# Fitting a minibinder to a type VII secretion protein

Our starting design was a helical minibinder of 72 residues, lying against the helices and a connecting loop of a type VII secretion protein from Actinomycetaceae. Every structure and binding outcome here came from prediction, and none from measurement.

The target: MSLVVDTAEAHKAASEAHSTAASIRSVTLNAPQGTGRSAAACSSFTTALQESIAAAGKQVETFASGMDTAIKTFTQVDTTHQGQFSSTYTQQP

The starting design: SEEEEFEKLLFKIVKQVIEELKKLKEKDPAALAALSPEAIKEMVAKAFEKADGKASEEFVKEILEMISDELS

The predicted pose of the binder on its target:
């Protein structure tokens, strides 16, 4: 069995994940400008919700960065094997 | 009442979230996997806890149902 990794598709998936993270992080909530005692509670609610949405965006970004790392690790191993074979072969005439 | 005023402000914020997620769905549908209706309902419930319990439990339930209805 040959393990085939489509590096171009993997990079595309990682890029799309980064874009998704950016889209989520672009969501910005604006607390209504209230007065009195309700203003503080409204601000707290809005801030907590904003932070939760931002955390979801960060989770996607972490996933996307993990994909980047996995792609680099796989590519380095694959390149090293190919390079070692080529160097070895060239030196053995 | 103070509770009613708070609930009116929260309703506006939740409608804003729904509007932003509808825009996001159009722009990047994959984002809704992380910001699914279920995830948003959990975030809103958590935000209510941070707001020191000023909203009635029935209002919270109505908000969570609205999220499900609008984002399903």
């Amino acid at each position: 069995m040959s393990l085939v990794v489509d590096t171009a598709e993997a990079h595309k998936a990682a890029s799309e994940a980064h874009s998704t993270a950016a889209s989520i992080r672009s969501v910005t909530l604006n607390a209504p400008q209230g007065t009195g005692r309700s203003a503080a509670a409204c601000s707290s609610f809005t801030t907590a919700l904003q932070e939760s949405i931002a955390a979801a965006g960060k989770q996607v970004e972490t996933f996307a960065s993990g994909m980047d790392t996995a792609i680099k690790t796989f590519t380095q191993v694959d390149t090293t094997h190919q390079g070692q074979f080529s160097s070895t072969y060239t030196q053995q005439p | 009442s103070e509770e009613e005023e708070f609930e009116k402000l929260l309703f506006k914020i939740v409608k804003q979230v729904i509007e932003e997620l509808k825009k996001l769905k159009e722009k990047d549908p994959a984002a809704l996997a992380a910001l699914s209706p279920e995830a948003i309902k959990e975030m809103v419930a958590k935000a209510f806890e941070k707001a020191d319990g000023k909203a009635s439990e029935e209002f919270v339930k109505e908000i969570l149902e609205m999220i499900s209805d609008e984002l399903s």

Let's walk along the interface. The binder's first and third helices surrounded target F45 with nonpolar side chains, including L10, I13, V14, V44, A47 and F48. At one end, binder E2 formed a salt bridge with target R37. At the other, binder D28 hydrogen-bonded to target T20, while binder A31 and L35 rested on target I24. A script chose the mutations, always applying them to the running best.

## L24V + D28H

L24V + D28H in the binder was expected to raise affinity for the target. Valine kept leucine's contact with target S23. Histidine traded aspartate's hydrogen bond to target T20 for one to S23, and lay across S19, T20 and S23. That broader coverage may have helped, though the mutations were not tested apart. This design became the running best.

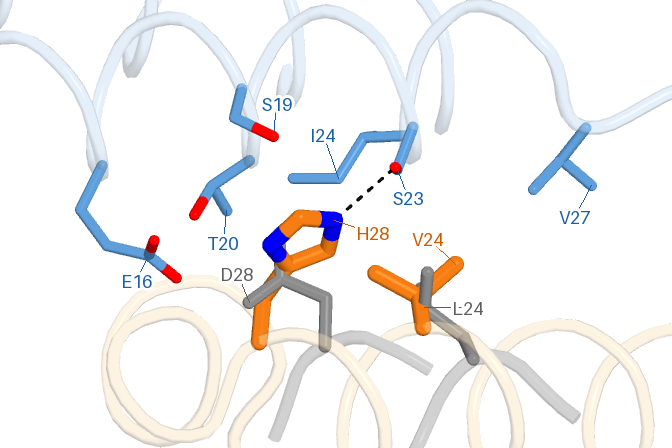
D28H and L24V beside target S19, T20 and S23, with old side chains gray, new ones orange and target residues blue. Here and below, any dashes link polar atoms that lie close in one sampled model; a bond that most other predictions lack is treated as absent in the text.

## E2I + L10D + K50Q

According to the model, E2I + L10D + K50Q likely diminished binding greatly, so the design was dropped. No reliable pose emerged, leaving us only the old contacts. Isoleucine could not preserve the salt bridge to target R37, and glutamine replaced a lysine resting on target A48. Aspartate put a charge where leucine had met target C42 and F45, probably a costly place to shed water.

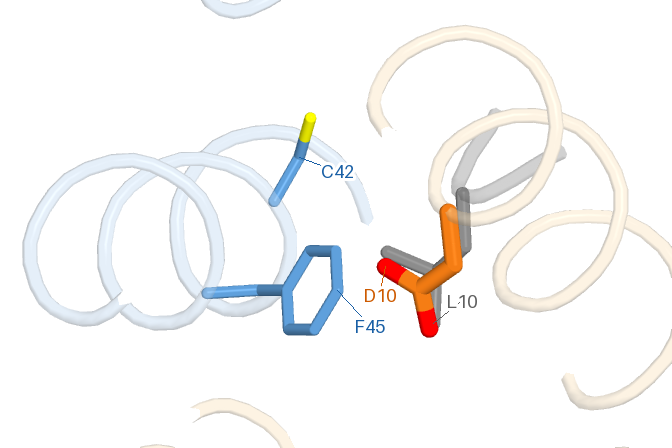
L10D with target C42 and F45.

## L35E + M43K

Predicted binding by the L35E + M43K variant fell far behind that of the running best, which stayed in place. The binder could not be positioned with confidence. Its L35 had leaned on target I24, and its M43 on target S52; charging both nonpolar positions plausibly made them harder to bury.

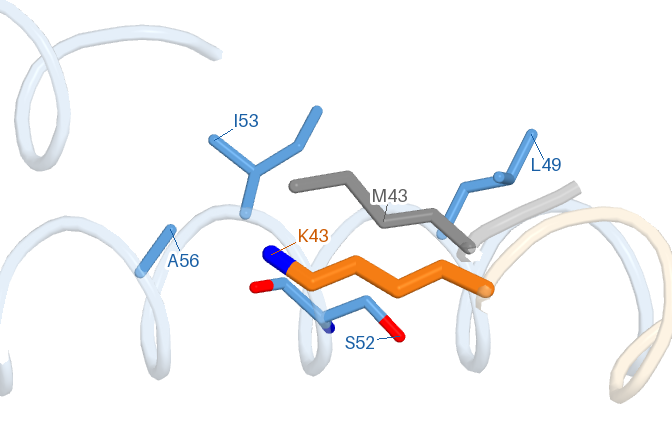
M43K, laid onto the earlier design's pose, near target L49, S52, I53 and A56.

## E2F + A47R

E2F + A47R was expected to lower affinity sharply and was discarded, again without a trustworthy pose. Phenylalanine removed the charge paired with target R37. Binder A47 had nestled against target F45 and L49, where a long, charged arginine probably had little room.

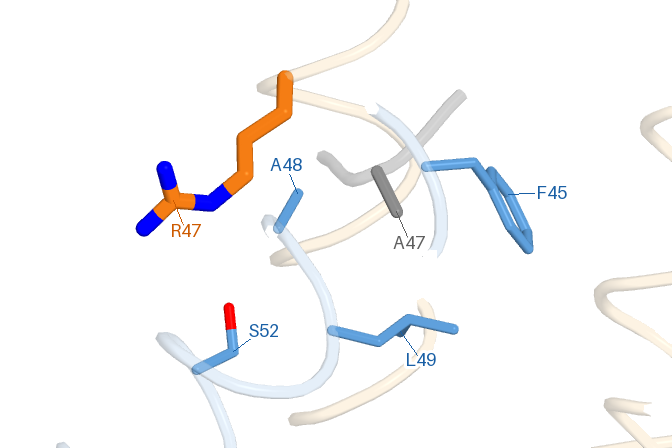
A47R, overlaid on the earlier design's pose, with target F45, A48 and L49.

## Q16K + V17I + H28N

The model suggested that Q16K + V17I + H28N weakened binding, and it was not kept. Binder Q16 had hydrogen-bonded to the target backbone at T28 and N30, whereas lysine merely grazed L29. Asparagine made hydrogen bonds to target S19 and S23 but lost histidine's packing. These losses may have outweighed isoleucine's added contact with target L49.

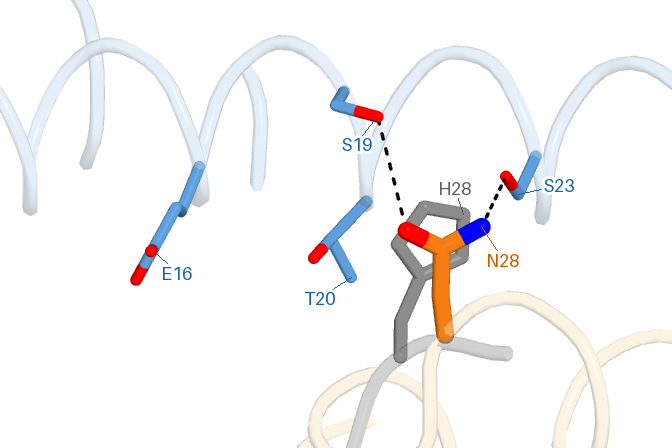
H28N beside target S19, T20 and S23.

## L10G + A31W + V44Y + A51I

Modelled binding by L10G + A31W + V44Y + A51I trailed that of the running best, so it was set aside. Where alanine had only brushed target T20, tryptophan also reached E16, A17, F63 and M67. Tyrosine and isoleucine retained contacts with target L49 and F45, respectively. Glycine, however, gave up leucine's packing against target C42 and F45. Perhaps new contacts at the edge could not repay a hole in the center.

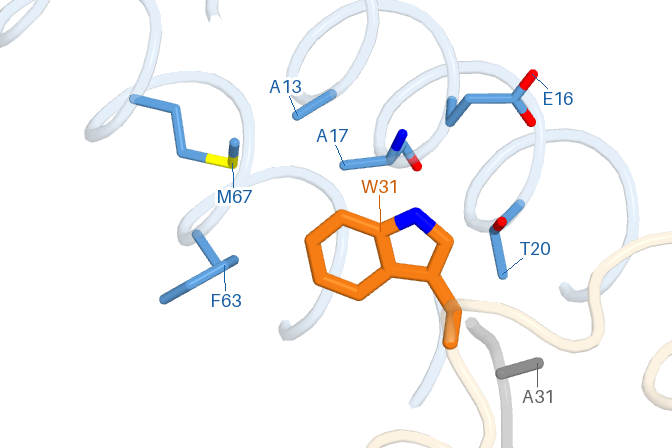
A31W among target E16, A17, T20, F63 and M67.

## L10I + V14I + A34V

L10I + V14I + A34V was expected to raise affinity, and became the running best. Binder I10 still met target C42 and F45, and binder I14 stayed on F45 with an extra carbon. Valine settled against target V60, which alanine had hardly reached. Binder V17 also gained contact with target L49. Together, these modest nonpolar changes probably tightened the fit.

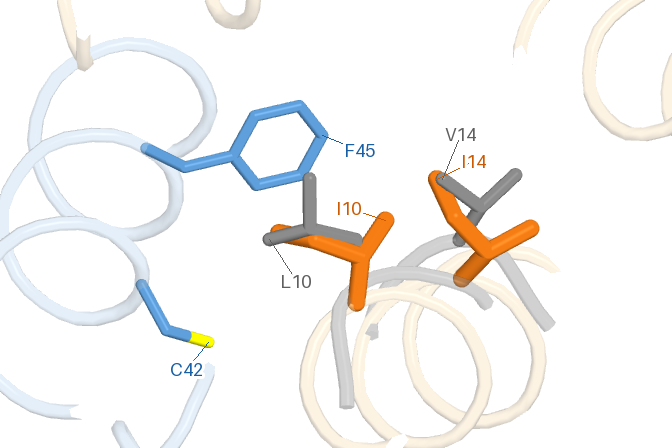
L10I and V14I with target C42 and F45.

## I10M + V17H + H28Q + F48W

By the model's account, I10M + V17H + H28Q + F48W likely diminished binding, and the running best stood. Methionine lost target C42, histidine exchanged target L49 for I53, and tryptophan only skimmed the target F45 that phenylalanine had pressed against. Glutamine lost the hydrogen bond to target S19's backbone. Looser central packing was one plausible cause.

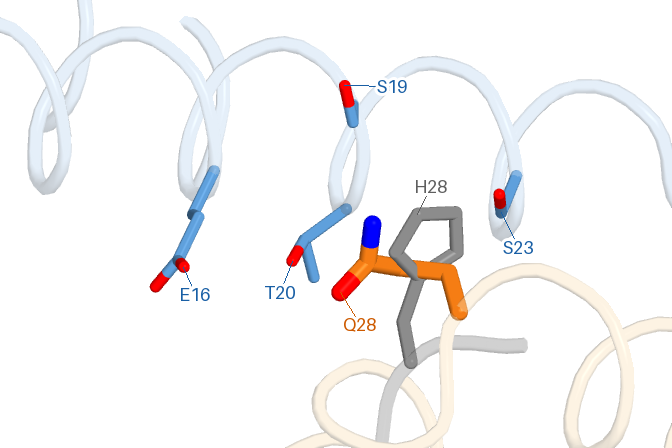
H28Q near target S19, T20 and S23.

## L9A + I14A + V17I + V44L

Computed binding by L9A + I14A + V17I + V44L fell below that of the running best, so it was dropped. Binder L9 had touched target P32, S38 and C42; alanine kept only P32. Binder A14 no longer reached target F45. The larger side chains at binder positions 17 and 44 kept their partners, with I17 adding target I53, but apparently could not compensate.

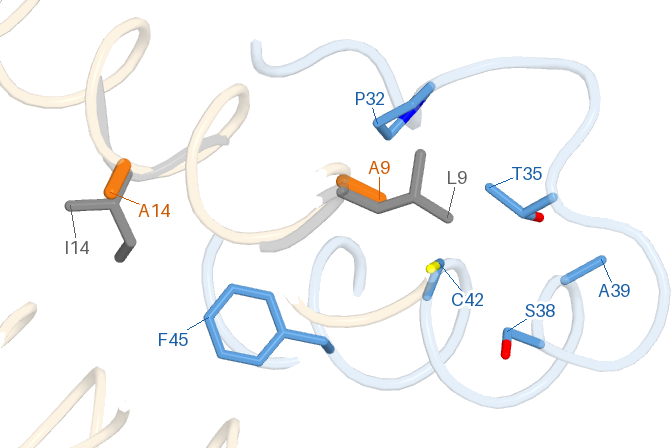
L9A and I14A with target P32, S38, C42 and F45.

## E20D + A31Q + M43W + A51Q

E20D + A31Q + M43W + A51Q was expected to leave affinity about the same, and was not adopted. Aspartate stayed on target V27, while binder Q31 found no lasting partner. Tryptophan added target A56 to methionine's contacts, and binder Q51 hydrogen-bonded to target S44. Meanwhile, binder V44 and K50 lost target F45 and A48, respectively, so gains and losses may have cancelled.

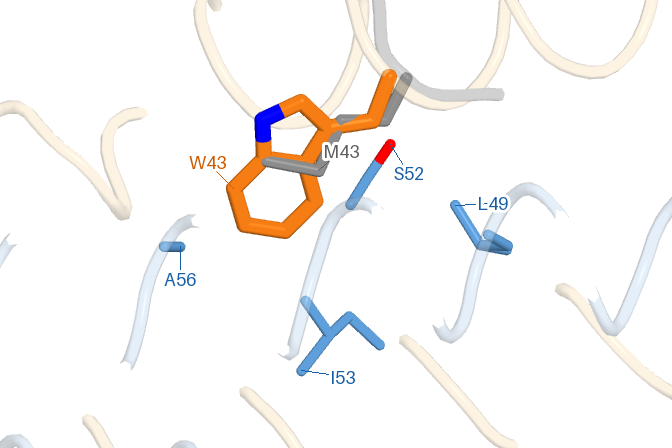
M43W beside target S52, I53 and A56.

## I13V + V24L + H28D + K54L

In the model, I13V + V24L + H28D + K54L likely enhanced binding, giving a new running best. Valine retained target P32 and F45 and added T46. Binder L54 lay against target R37, whose side chain has a nonpolar stretch, where lysine had lacked a stable contact.

Notice that the other two mutations restored starting residues. Binder L24 still touched target S23, and binder D28 now hydrogen-bonded to target T20 and S23. The earlier pair was therefore dispensable here, though we cannot tell whether reversing it helped.

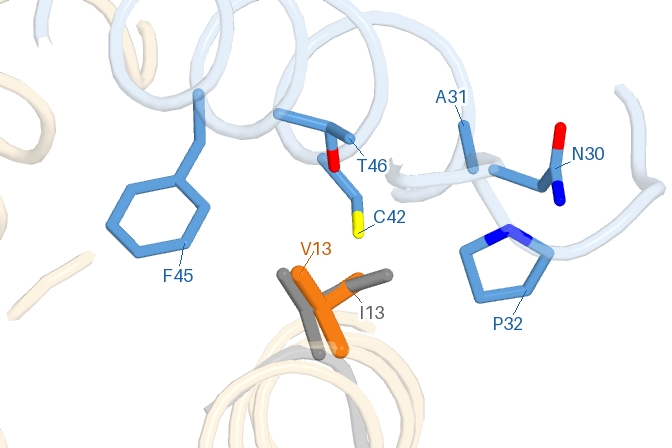
I13V among target P32, F45 and T46.

## E2W + L9F + L24S

Predicted binding by E2W + L9F + L24S trailed the running best by a wide margin, and the design was discarded. Tryptophan lost the salt bridge to target R37. Phenylalanine reached target N30 and A31 but abandoned S38 and A39, and serine gave up leucine's contact with target S23. The binder's first helix seemed to sit less well overall.

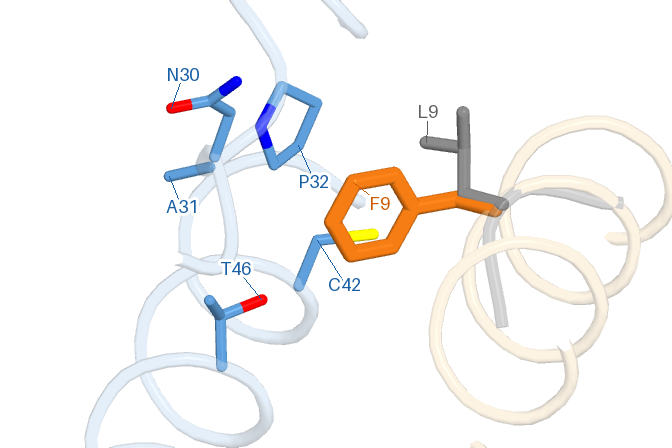
L9F with target N30, A31, P32 and C42, the old binder laid onto the new pose.

## L9H + D52E

L9H + D52E was expected to lower affinity and was not retained. Histidine lost leucine's contacts with target S38 and A39. In the running best, binder D52 held target R37 through a salt bridge and a backbone hydrogen bond; glutamate made no persistent contact. Their charge was the same, suggesting that geometry mattered too.

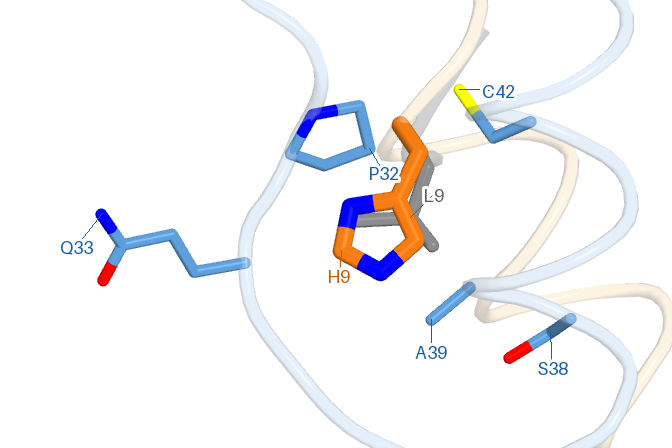
L9H near target P32, S38, A39 and C42.

## E2D + V60I

From what the model said, E2D + V60I likely had little effect on binding, and the running best remained. The shorter aspartate preserved both the salt bridge to target R37 and the backbone hydrogen bond to target S38. Binder position 60 made no sustained target contact with either side chain.

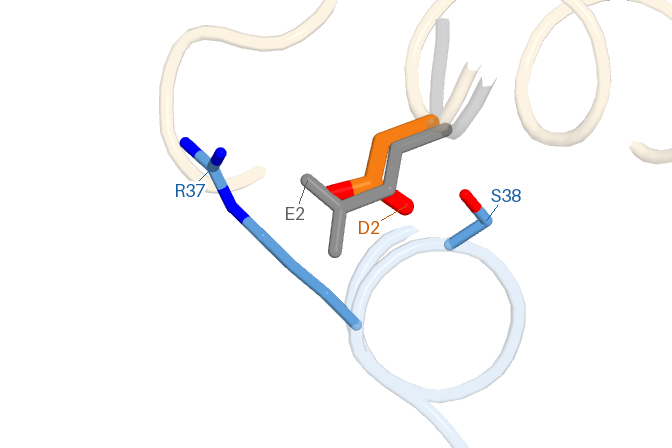
E2D with target R37 and S38.

## A30H + F48D

Modelled binding by A30H + F48D lagged behind the running best, so it was set aside. Histidine, like alanine, only brushed the target around T20. Aspartate scarcely reached target F45, and losing phenylalanine's aromatic packing there seemed the likelier explanation, although it was not tested alone.

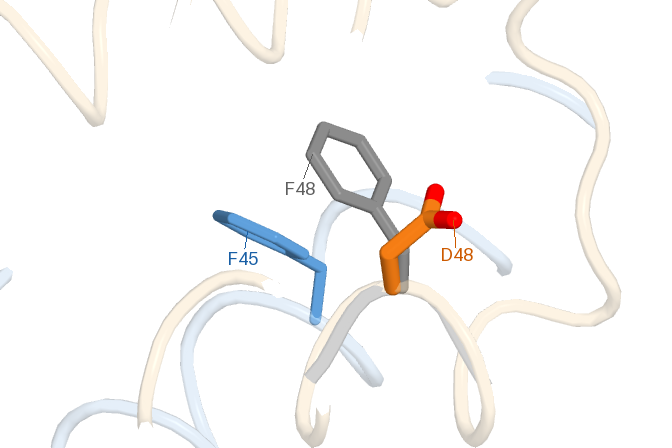
F48D beside target F45.

## L35T + A47G + K50R + D52K

L35T + A47G + K50R + D52K was expected to lower affinity greatly and was dropped. Arginine gained a salt bridge to target E51. However, threonine lost target I24 and I53, glycine surrendered packing against target F45, A48 and L49, and lysine reversed the charge that had held target R37. The new bridge presumably could not offset such widespread losses.

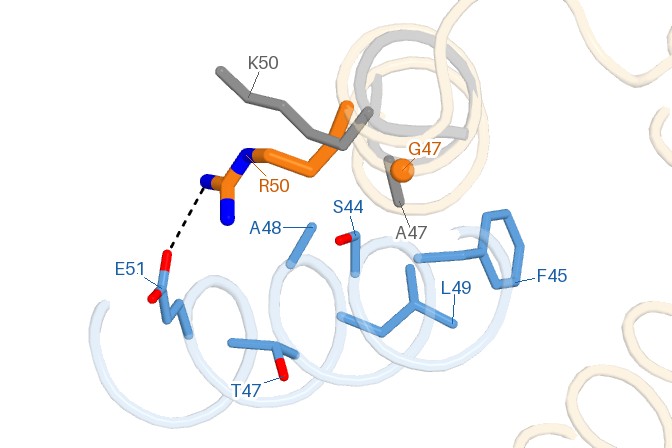
K50R and A47G with target F45, A48, L49 and E51.

## L10I + I13V + V14I + A34V + K54L

The best design overall emerged from I13V + V24L + H28D + K54L, and differed from the start by L10I + I13V + V14I + A34V + K54L. It was predicted to bind far better than the starting design, with a confidently modelled interface.

Its sequence: SEEEEFEKLIFKVIKQVIEELKKLKEKDPAALAVLSPEAIKEMVAKAFEKADGLASEEFVKEILEMISDELS

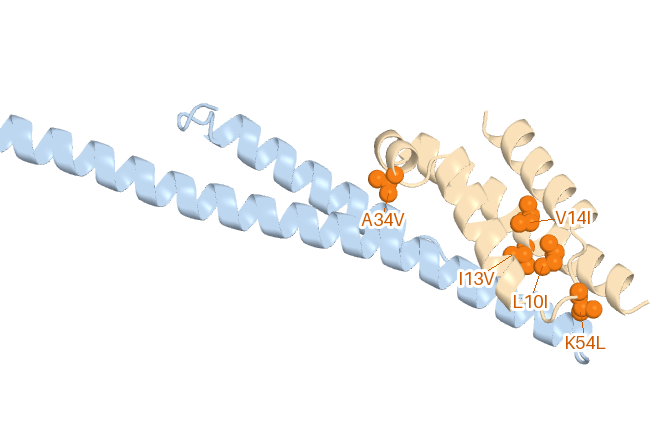
The final complex, with the target pale blue, the binder pale orange and side chains differing from the start as orange spheres.

So what did this target want? Because mutations came in groups, our answers are inferences. The predictions favored a snug nonpolar cradle around target F45, built from binder I10, V13, I14, V44, a small A47 and an aromatic F48. Beyond it, they favored binder L9 against target P32 and C42, binder V17 on target L29, and binder V34 and L35 over target I24.

Among polar contacts, they favored binder Q16 along the target loop's backbone, and aspartate or histidine at binder position 28. Target R37 was best served by either acid at binder position 2 and aspartate at 52, with leucine at 54 alongside.

They disfavored designs that put charges at binder positions 10, 35, 43, 47 or 48, trimmed central side chains to glycine or alanine, placed rings at position 9, or took away target R37's acidic partners.